# Fitting a helical minibinder to 5-dehydro-4-deoxyglucarate dehydratase

The starting design is a 75-residue minibinder that lays its second helix against a largely helical patch of bacterial 5-dehydro-4-deoxyglucarate dehydratase. All structures here are computed, and every effect on binding is a prediction from a modelled interface, not a measurement.

Target sequence: MSTSNICKNWKGVFGFPITPMKKDLTVDLDGLARNVAEMVKHPFCALVAAGGTGELYSLSVDEIADVTRVTVEAAGGKMDVVAGTGYNAAMGAEIARRAEKAGAACILALPPYYINAPEEGLFAYYEAIGSASGLPLMLYSRDWAVFSANQVARLAARVPTLAGWKDGQGDARKYQRIMQEVGDRLAWFGGIGDDCVPPYFAIGVQAYTSSISNIAPKLSLALAEAGMARDFPKLDALMKKYVHPLYAIRERVRGYEVSVMKDAMGMLGMAGGPVRPPLENTRPKDLEDTRALMEVYRDVL

Starting binder sequence: SKEAIRELEAKLAVLEAELEDLSEQLEAAEEAAEDNPGDEDLEAKVEELEKLVTDAKFDVGFTAWYIQQEEEALN

Backbone model:
Amino acid sequence: MSTSNICKNWKGVFGFPITPMKKDLTVDLDGLARNVAEMVKHPFCALVAAGGTGELYSLSVDEIADVTRVTVEAAGGKMDVVAGTGYNAAMGAEIARRAEKAGAACILALPPYYINAPEEGLFAYYEAIGSASGLPLMLYSRDWAVFSANQVARLAARVPTLAGWKDGQGDARKYQRIMQEVGDRLAWFGGIGDDCVPPYFAIGVQAYTSSISNIAPKLSLALAEAGMARDFPKLDALMKKYVHPLYAIRERVRGYEVSVMKDAMGMLGMAGGPVRPPLENTRPKDLEDTRALMEVYRDVL
Amino acid sequence: SKEAIRELEAKLAVLEAELEDLSEQLEAAEEAAEDNPGDEDLEAKVEELEKLVTDAKFDVGFTAWYIQQEEEALN
Repeated sequence: MSTSNICKNWKGVFGFPITPMKKDLTVDLDGLARNVAEMVKHPFCALVAAGGTGELYSLSVDEIADVTRVTVEAAGGKMDVVAGTGYNAAMGAEIARRAEKAGAACILALPPYYINAPEEGLFAYYEAIGSASGLPLMLYSRDWAVFSANQVARLAARVPTLAGWKDGQGDARKYQRIMQEVGDRLAWFGGIGDDCVPPYFAIGVQAYTSSISNIAPKLSLALAEAGMARDFPKLDALMKKYVHPLYAIRERVRGYEVSVMKDAMGMLGMAGGPVRPPLENTRPKDLEDTRALMEVYRDVL
Repeated sequence: SKEAIRELEAKLAVLEAELEDLSEQLEAAEEAAEDNPGDEDLEAKVEELEKLVTDAKFDVGFTAWYIQQEEEALN
């Protein structure tokens, strides 16, 4: 029985802060601190700094370390912080070491950059990151980082710090089989989006990562509550009124899952700002549609 | 336009004053409810004011955002 696996304590909703930027595309660390200070007022199970929503792939190693440090500092000991890492084995390991020094509770390893790597290489990548610090490792299974139950079990044996699994594939049928075959060796999380809350909680995922947590914490928490209760009528209503309309805007252009969230945050008086290349800022119609939707969101702010 | 910005700034000042007033009312209502535990009328007042404060914060944030959009359009 692993009573030291902190990931098993995390239930409900991960807050998933964006990384705000100034007009000159430098990171807005003061804005980040303000956003995080508001987020920790809500009962999220943890925050994720510099993940996918946090634009990890647009940040330098130094900037990721700064974002992690500021997120930990602004959380003020009220909430655990999971720090994003990735890119490649060398950079990922260095980011993990600096996350530990900054006081992060866990590292979230995104897939390696560019390469659809063969199995041994992919395992070695996670091993290099997982052994770089004493922190538990959460693995983000997204894109080409696709694993069978047998592979997950073998990876967990090889990487002792592997403690949690964030699904980014969205195939609840396959994920349920992996969860059941591997069992309680890992904590199981939903990571593909707020709109996958119904199937995630139906198969027993313990928490999901929420980009909506940036703009409407009460809504993201209500989704998890309804999901855990398996209140499908309530989930259907929340999905139709709030989640699906937001995701429809976010899906217009690849990368809008970040750009639209930053626009909405600006409309609500929080720090957002532009996105960095290769993401694109929204078009005038996207901005107007987001504005109109925020009037609908008024009921859940 | 510069005229639109000035109009929005005047609106923002009114909204900020309303938010400040509602926030003071909420603080007072919270104190009254704390002093009288279990009083359902006082609890309902707190809930009502919490909603009004939330709406006022939204209006302030949105108006400030509009000012920023108008300023960016001038560049």

The binder's Phe58 lies against the target's Leu268, Met294, Glu295, Arg298 and Leu301. Beside it, binder Thr54 touches target Leu301, and binder Asp59 forms a salt bridge with target Arg298. Farther along the helix, Phe62, Trp65 and Tyr66 gather around the target's Arg291, and Glu72 pairs with the target's Lys23. Each step below mutates the binder, starting from the best design so far.

## The middle of helix 2

Step 1 changes Phe58 to Trp, enlarging the ring that rests among the target's Leu268, Met294 and their neighbors. Compared with the starting design, the variant is predicted to bind more weakly. No reliable pose emerges, so its contacts are unknown. The larger indole may fit this site poorly.

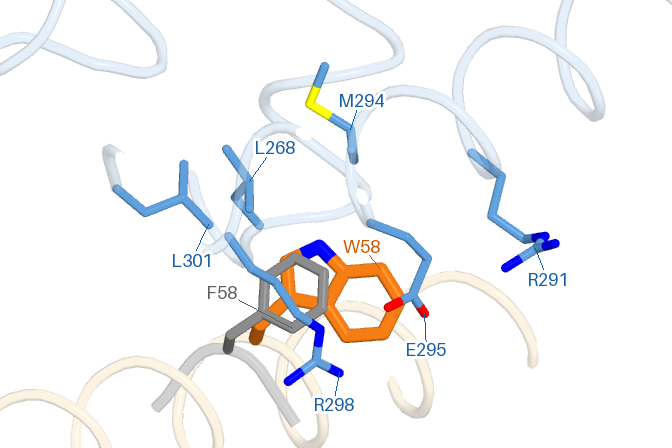
Phe58 to Trp near target Leu268, Met294, Glu295, Arg298 and Leu301, with the old side chain gray, the new one orange and target residues blue. Dashes in these pictures mark polar contacts in a single prediction; the text follows the consensus of the predictions, so the two can differ.

Step 2 combines Asp55 to Arg, Asp59 to Glu and Phe62 to Leu. Asp55 grazes the target's Arg298, Asp59 pairs with it, and Phe62 contacts target Met267 and Arg291. After these mutations, the binder is expected to lose affinity. Its placement is uncertain. An arginine beside the target's Arg298 could be repelled, but the three effects cannot be separated.

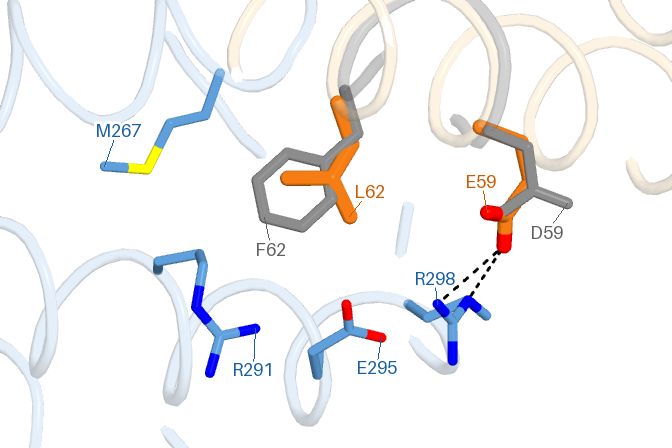
Phe62 to Leu and Asp59 to Glu, with target Met267, Arg291, Glu295 and Arg298.

Step 3 makes Asp55 to Met, Phe58 to Trp and Phe62 to Leu, altering the residue near target Arg298 and both rings that lie over target Met267 and Leu268. Adding these mutations should weaken binding, according to the prediction. Again the complex is poorly defined. Trp58 is unfavorable alone, and its companions evidently fail to rescue it.

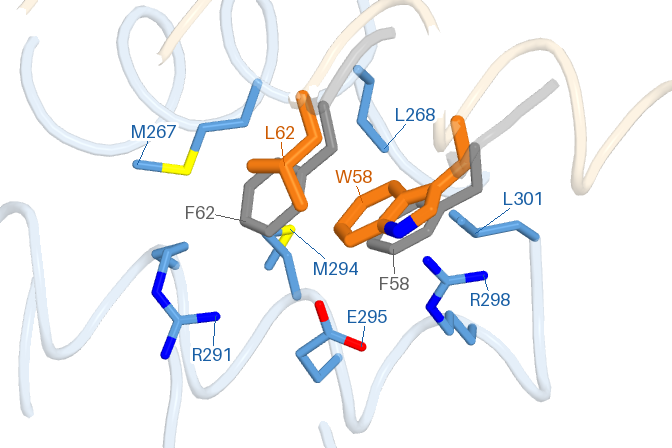
Phe58 to Trp and Phe62 to Leu, with target Met267, Leu268, Arg291, Met294 and Arg298.

Step 4 introduces Asp55 to Glu, Phe58 to Tyr and Asp59 to Glu, all at positions that meet the target's Arg298. Binding is expected to decrease relative to the starting design, which remains the best design so far. There is no dependable pose to inspect. The charges are preserved, so the longer acids or the added hydroxyl may be responsible.

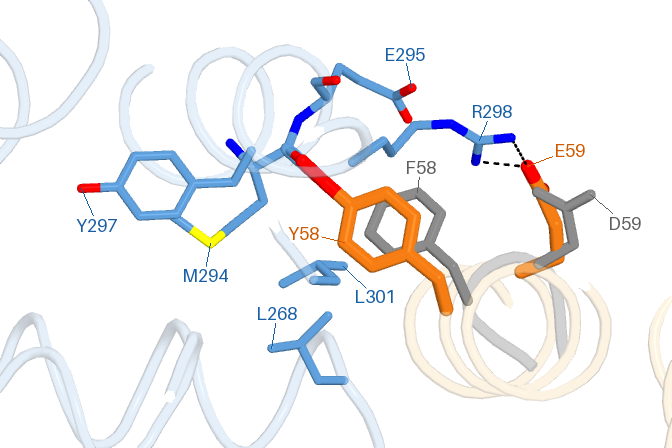
Phe58 to Tyr and Asp59 to Glu, with target Leu268, Met294, Glu295, Arg298 and Leu301.

## Beside the target's Leu268 and Gly269

Step 5 changes Gly61 to Asn. The glycine only brushes the target stretch from Gly266 to Gly269. Against the best design so far, this variant is predicted to bind far better, and it is carried forward.

Asn61 hydrogen-bonds to the backbone of target Leu268 and rests against Leu268 and Gly269. Its neighbors adjust too. Binder Phe62 loses a backbone hydrogen bond with target Met267 but reaches Met294 and Glu295. Binder Tyr66 gains a hydrogen bond to target Arg291, while Trp65 leaves target Gly266. The likely lesson is that a short amide can fill the space beside a glycine and satisfy exposed target backbone. Replacing glycine may also steady the binder's helix.

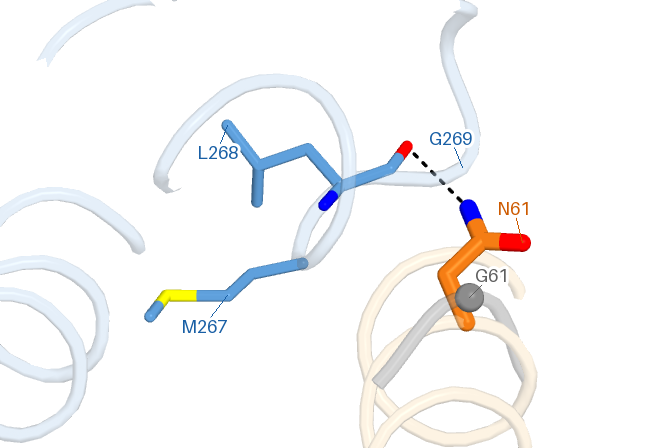
Gly61 to Asn, with target Met267, Leu268 and Gly269.

## Along the face toward Arg298 and Arg291

Step 6 brings together Lys51 to Leu, Phe58 to Tyr and Gln69 to Leu. Lys51 has no lasting target contact, Phe58 occupies its site by target Leu268 and Met294, and Gln69 skims target Leu287. The binder is predicted to suffer a large loss in affinity relative to the best design so far.

Tyr58 keeps the old ring's contacts and adds a hydrogen bond to target Glu295, while binder Phe62 loses touch with Met294 and Glu295. Neither leucine engages the target steadily. These contacts do not clearly explain so large a drop.

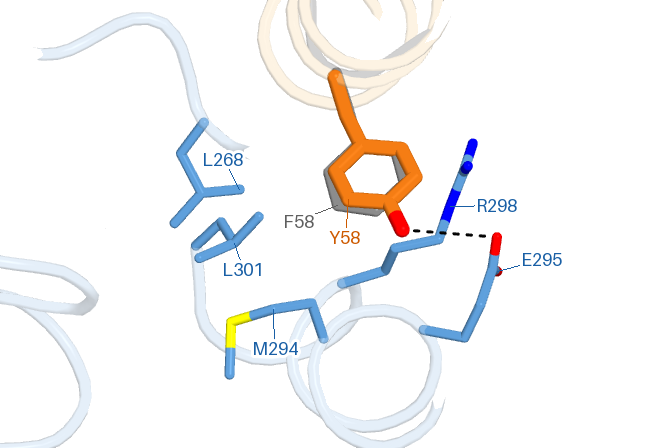
Phe58 to Tyr, with target Leu268, Met294, Glu295, Arg298 and Leu301.

Step 7 makes Phe58 to Trp, Asp59 to Glu and Phe62 to Tyr. The two rings share the target's Met294 and Glu295, and Asp59 pairs with its Arg298. Adding these mutations should make modelled binding much weaker. The variant has no trustworthy pose. Enlarging neighboring rings may crowd the interface, although Trp58 could account for much of the loss.

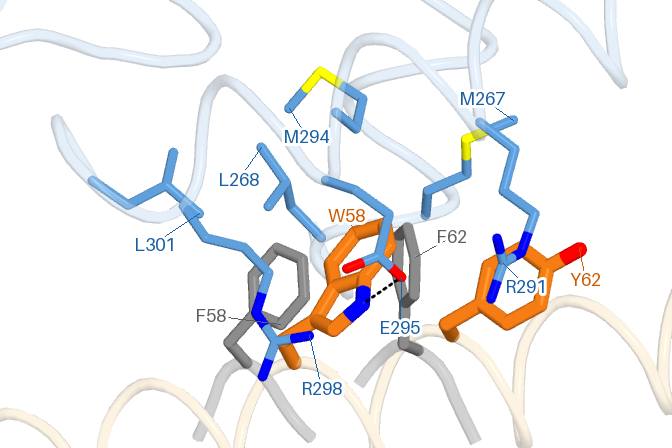
Phe58 to Trp and Phe62 to Tyr, with target Met267, Leu268, Arg291, Met294, Glu295 and Arg298.

Step 8 combines Glu9 to Lys, Phe62 to Met and Tyr66 to Glu. Glu9, on helix 1, makes no regular target contact. Phe62 touches target Met267, Arg291, Met294 and Glu295, and Tyr66 lies against Arg291 and hydrogen-bonds to it. Binding is expected to increase, and this variant becomes the best design so far.

Glu66 forms a salt bridge with target Arg291. Met62 retains only target Met267 and Arg291, Lys9 stays out of the interface, and binder Trp65 loses target Leu287. The new charge pair is a plausible source of the gain, but none of these mutations is tested alone.

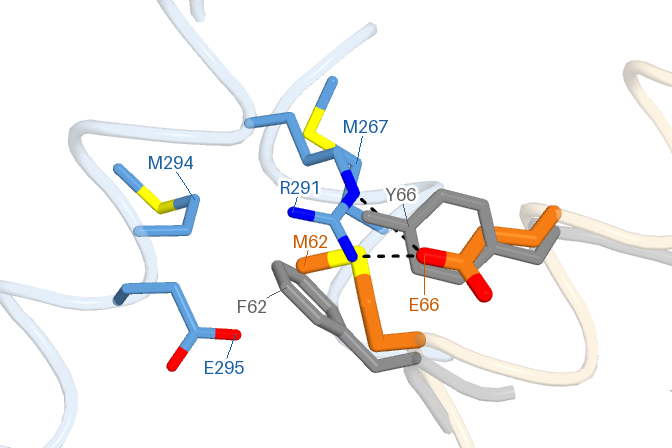
Phe62 to Met and Tyr66 to Glu, with target Met267, Arg291, Met294 and Glu295.

## The contact patches at Met294 and Met267

Step 9 changes Phe58 to Leu, replacing the ring that spans the target from Leu268 to Leu301. Set against the best design so far, its predicted binding is worse. Leu58 touches only target Arg298 and Leu301, giving up Leu268, Met294 and Glu295. A new backbone hydrogen bond between binder Asp55 and target Arg298 does not compensate. Leucine appears too small to cover the site.

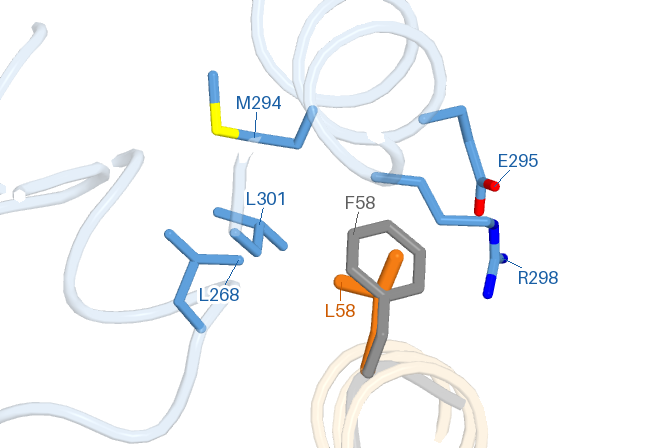
Phe58 to Leu, with target Leu268, Met294, Glu295, Arg298 and Leu301.

Step 10 changes Met62 to Ile, where the methionine rests on the target's Met267 and Arg291. The binder is predicted to show about the same affinity, and Met62 is retained. Isoleucine reaches the same target residues, suggesting that either nonpolar shape can serve here.

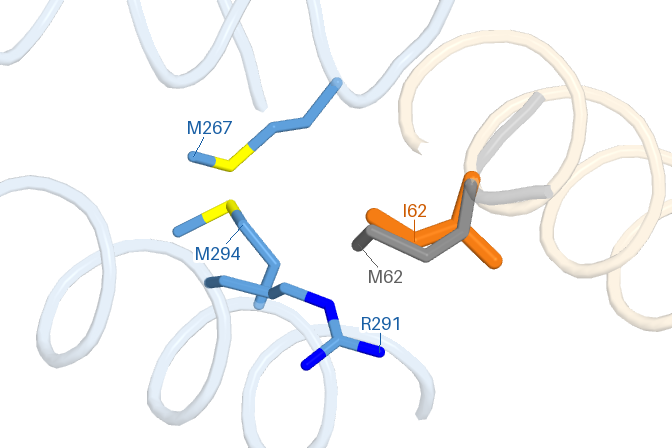
Met62 to Ile, with target Met267, Arg291 and Met294.

## The center and edges of the binding face

Step 11 introduces Asp55 to Val, Phe58 to Tyr and Glu72 to Ser. By now Asp55 forms a salt bridge with target Arg298, Phe58 still lies by Leu268 and Met294, and Glu72 has only slight contact with target Lys23. These mutations should weaken predicted binding.

Val55 merely grazes target Arg298, and Ser72 has no persistent partner. Tyr58 keeps its packing and hydrogen-bonds to target Glu295, including its backbone. The lost salt bridge may matter, but Tyr58 also appears in the weaker variants of steps 4 and 6. Extra hydrogen bonds do not guarantee a better design.

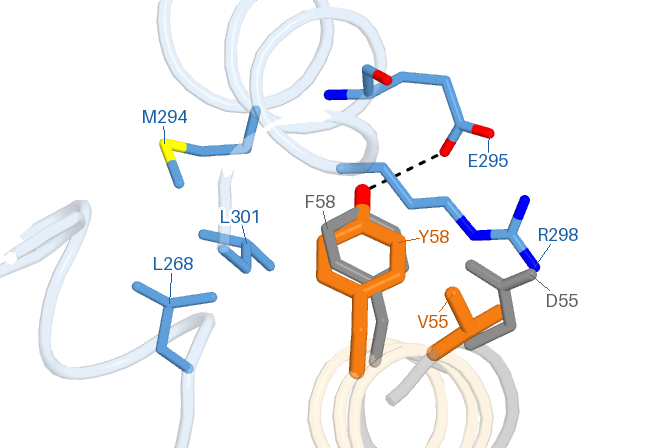
Phe58 to Tyr and Asp55 to Val, with target Leu268, Met294, Glu295, Arg298 and Leu301.

Step 12 makes Asn61 to Val, Trp65 to Ile and Gln69 to Ile. Asn61 bonds to the target's Leu268 backbone, Trp65 covers target Gly266, Met267 and Arg291, and Gln69 lightly meets target Leu287. Binding is expected to fall sharply relative to the best design so far. No convincing pose is found. Valine cannot supply the amide's hydrogen bond and isoleucine offers less surface than tryptophan, so either could contribute.

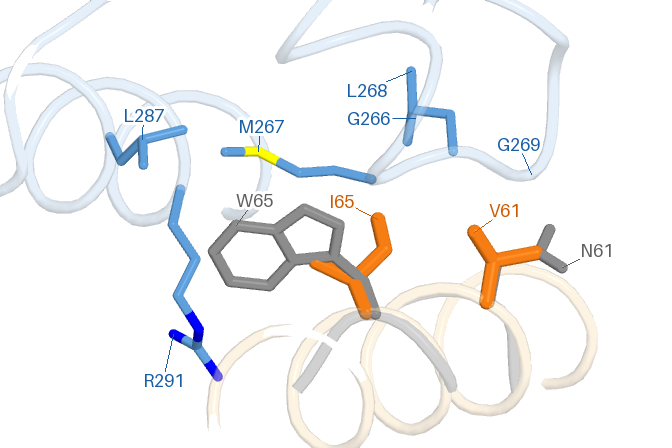
Trp65 to Ile and Asn61 to Val, laid onto the earlier design's pose, with target Gly266, Met267, Leu268, Gly269 and Arg291.

Step 13 changes Gln25 to Glu, at a helix 1 position with no sustained target contact. Its computed binding is about equal to that of the best design so far, which keeps Gln25. Glu25 also stays clear of the target, probably explaining the indifference, although binder Trp65 loses contact with target Arg291.

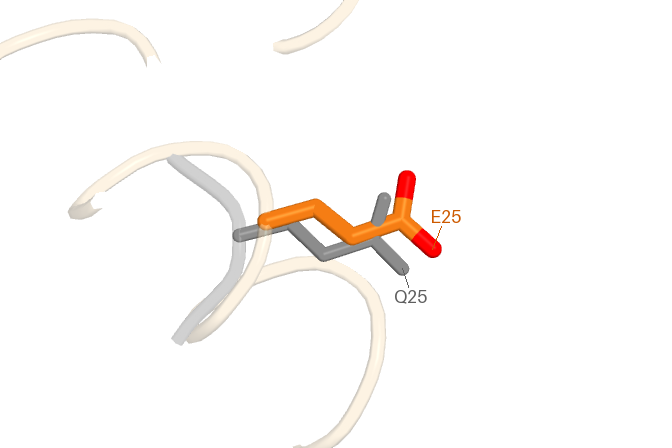
Gln25 to Glu, with no target residue close enough to be drawn.

Step 14 changes Phe58 to Lys, exchanging the ring beside target Leu268, Met294 and Leu301 for a flexible, charged chain. A large loss in affinity is predicted, and the binder cannot be placed with confidence. Lysine probably covers these nonpolar residues poorly, and it would bring positive charge close to the target's Arg298.

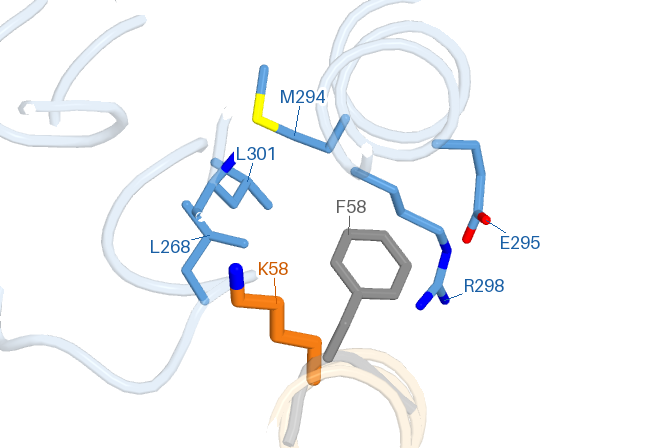
Phe58 to Lys, with target Leu268, Met294, Glu295, Arg298 and Leu301.

## What this target wants from a binder

The best design overall comes from step 8 and carries Glu9 to Lys, Gly61 to Asn, Phe62 to Met and Tyr66 to Glu. It is predicted to bind far better than the start, with a confidently modelled interface.

Final binder sequence: SKEAIRELKAKLAVLEAELEDLSEQLEAAEEAAEDNPGDEDLEAKVEELEKLVTDAKFDVNMTAWEIQQEEEALN

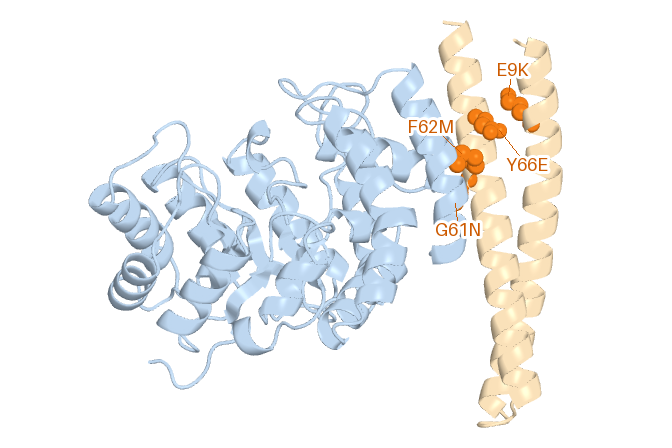
The whole final complex, with the target pale blue, the binder pale orange and side chains that differ from the start as orange spheres.

The predictions favor phenylalanine at binder position 58, spanning the target's Leu268, Met294 and Leu301, with Thr54 alongside. They favor asparagine at 61, where it bonds to the target's Leu268 backbone and gives the clearest gain from a single mutation. Position 62 accepts methionine or isoleucine against target Met267, next to the binder's broad Trp65. Acidic side chains complete the favored face, with Asp55 and Asp59 meeting target Arg298 and Glu66 meeting target Arg291, although their individual contributions are not isolated.

The predictions argue against tryptophan, leucine or lysine at 58, and every combination containing tyrosine there also fares worse. They likewise discourage replacing Asn61 and Trp65 together with branched nonpolar residues, and no variant that alters Asp55 or Asp59 improves the design.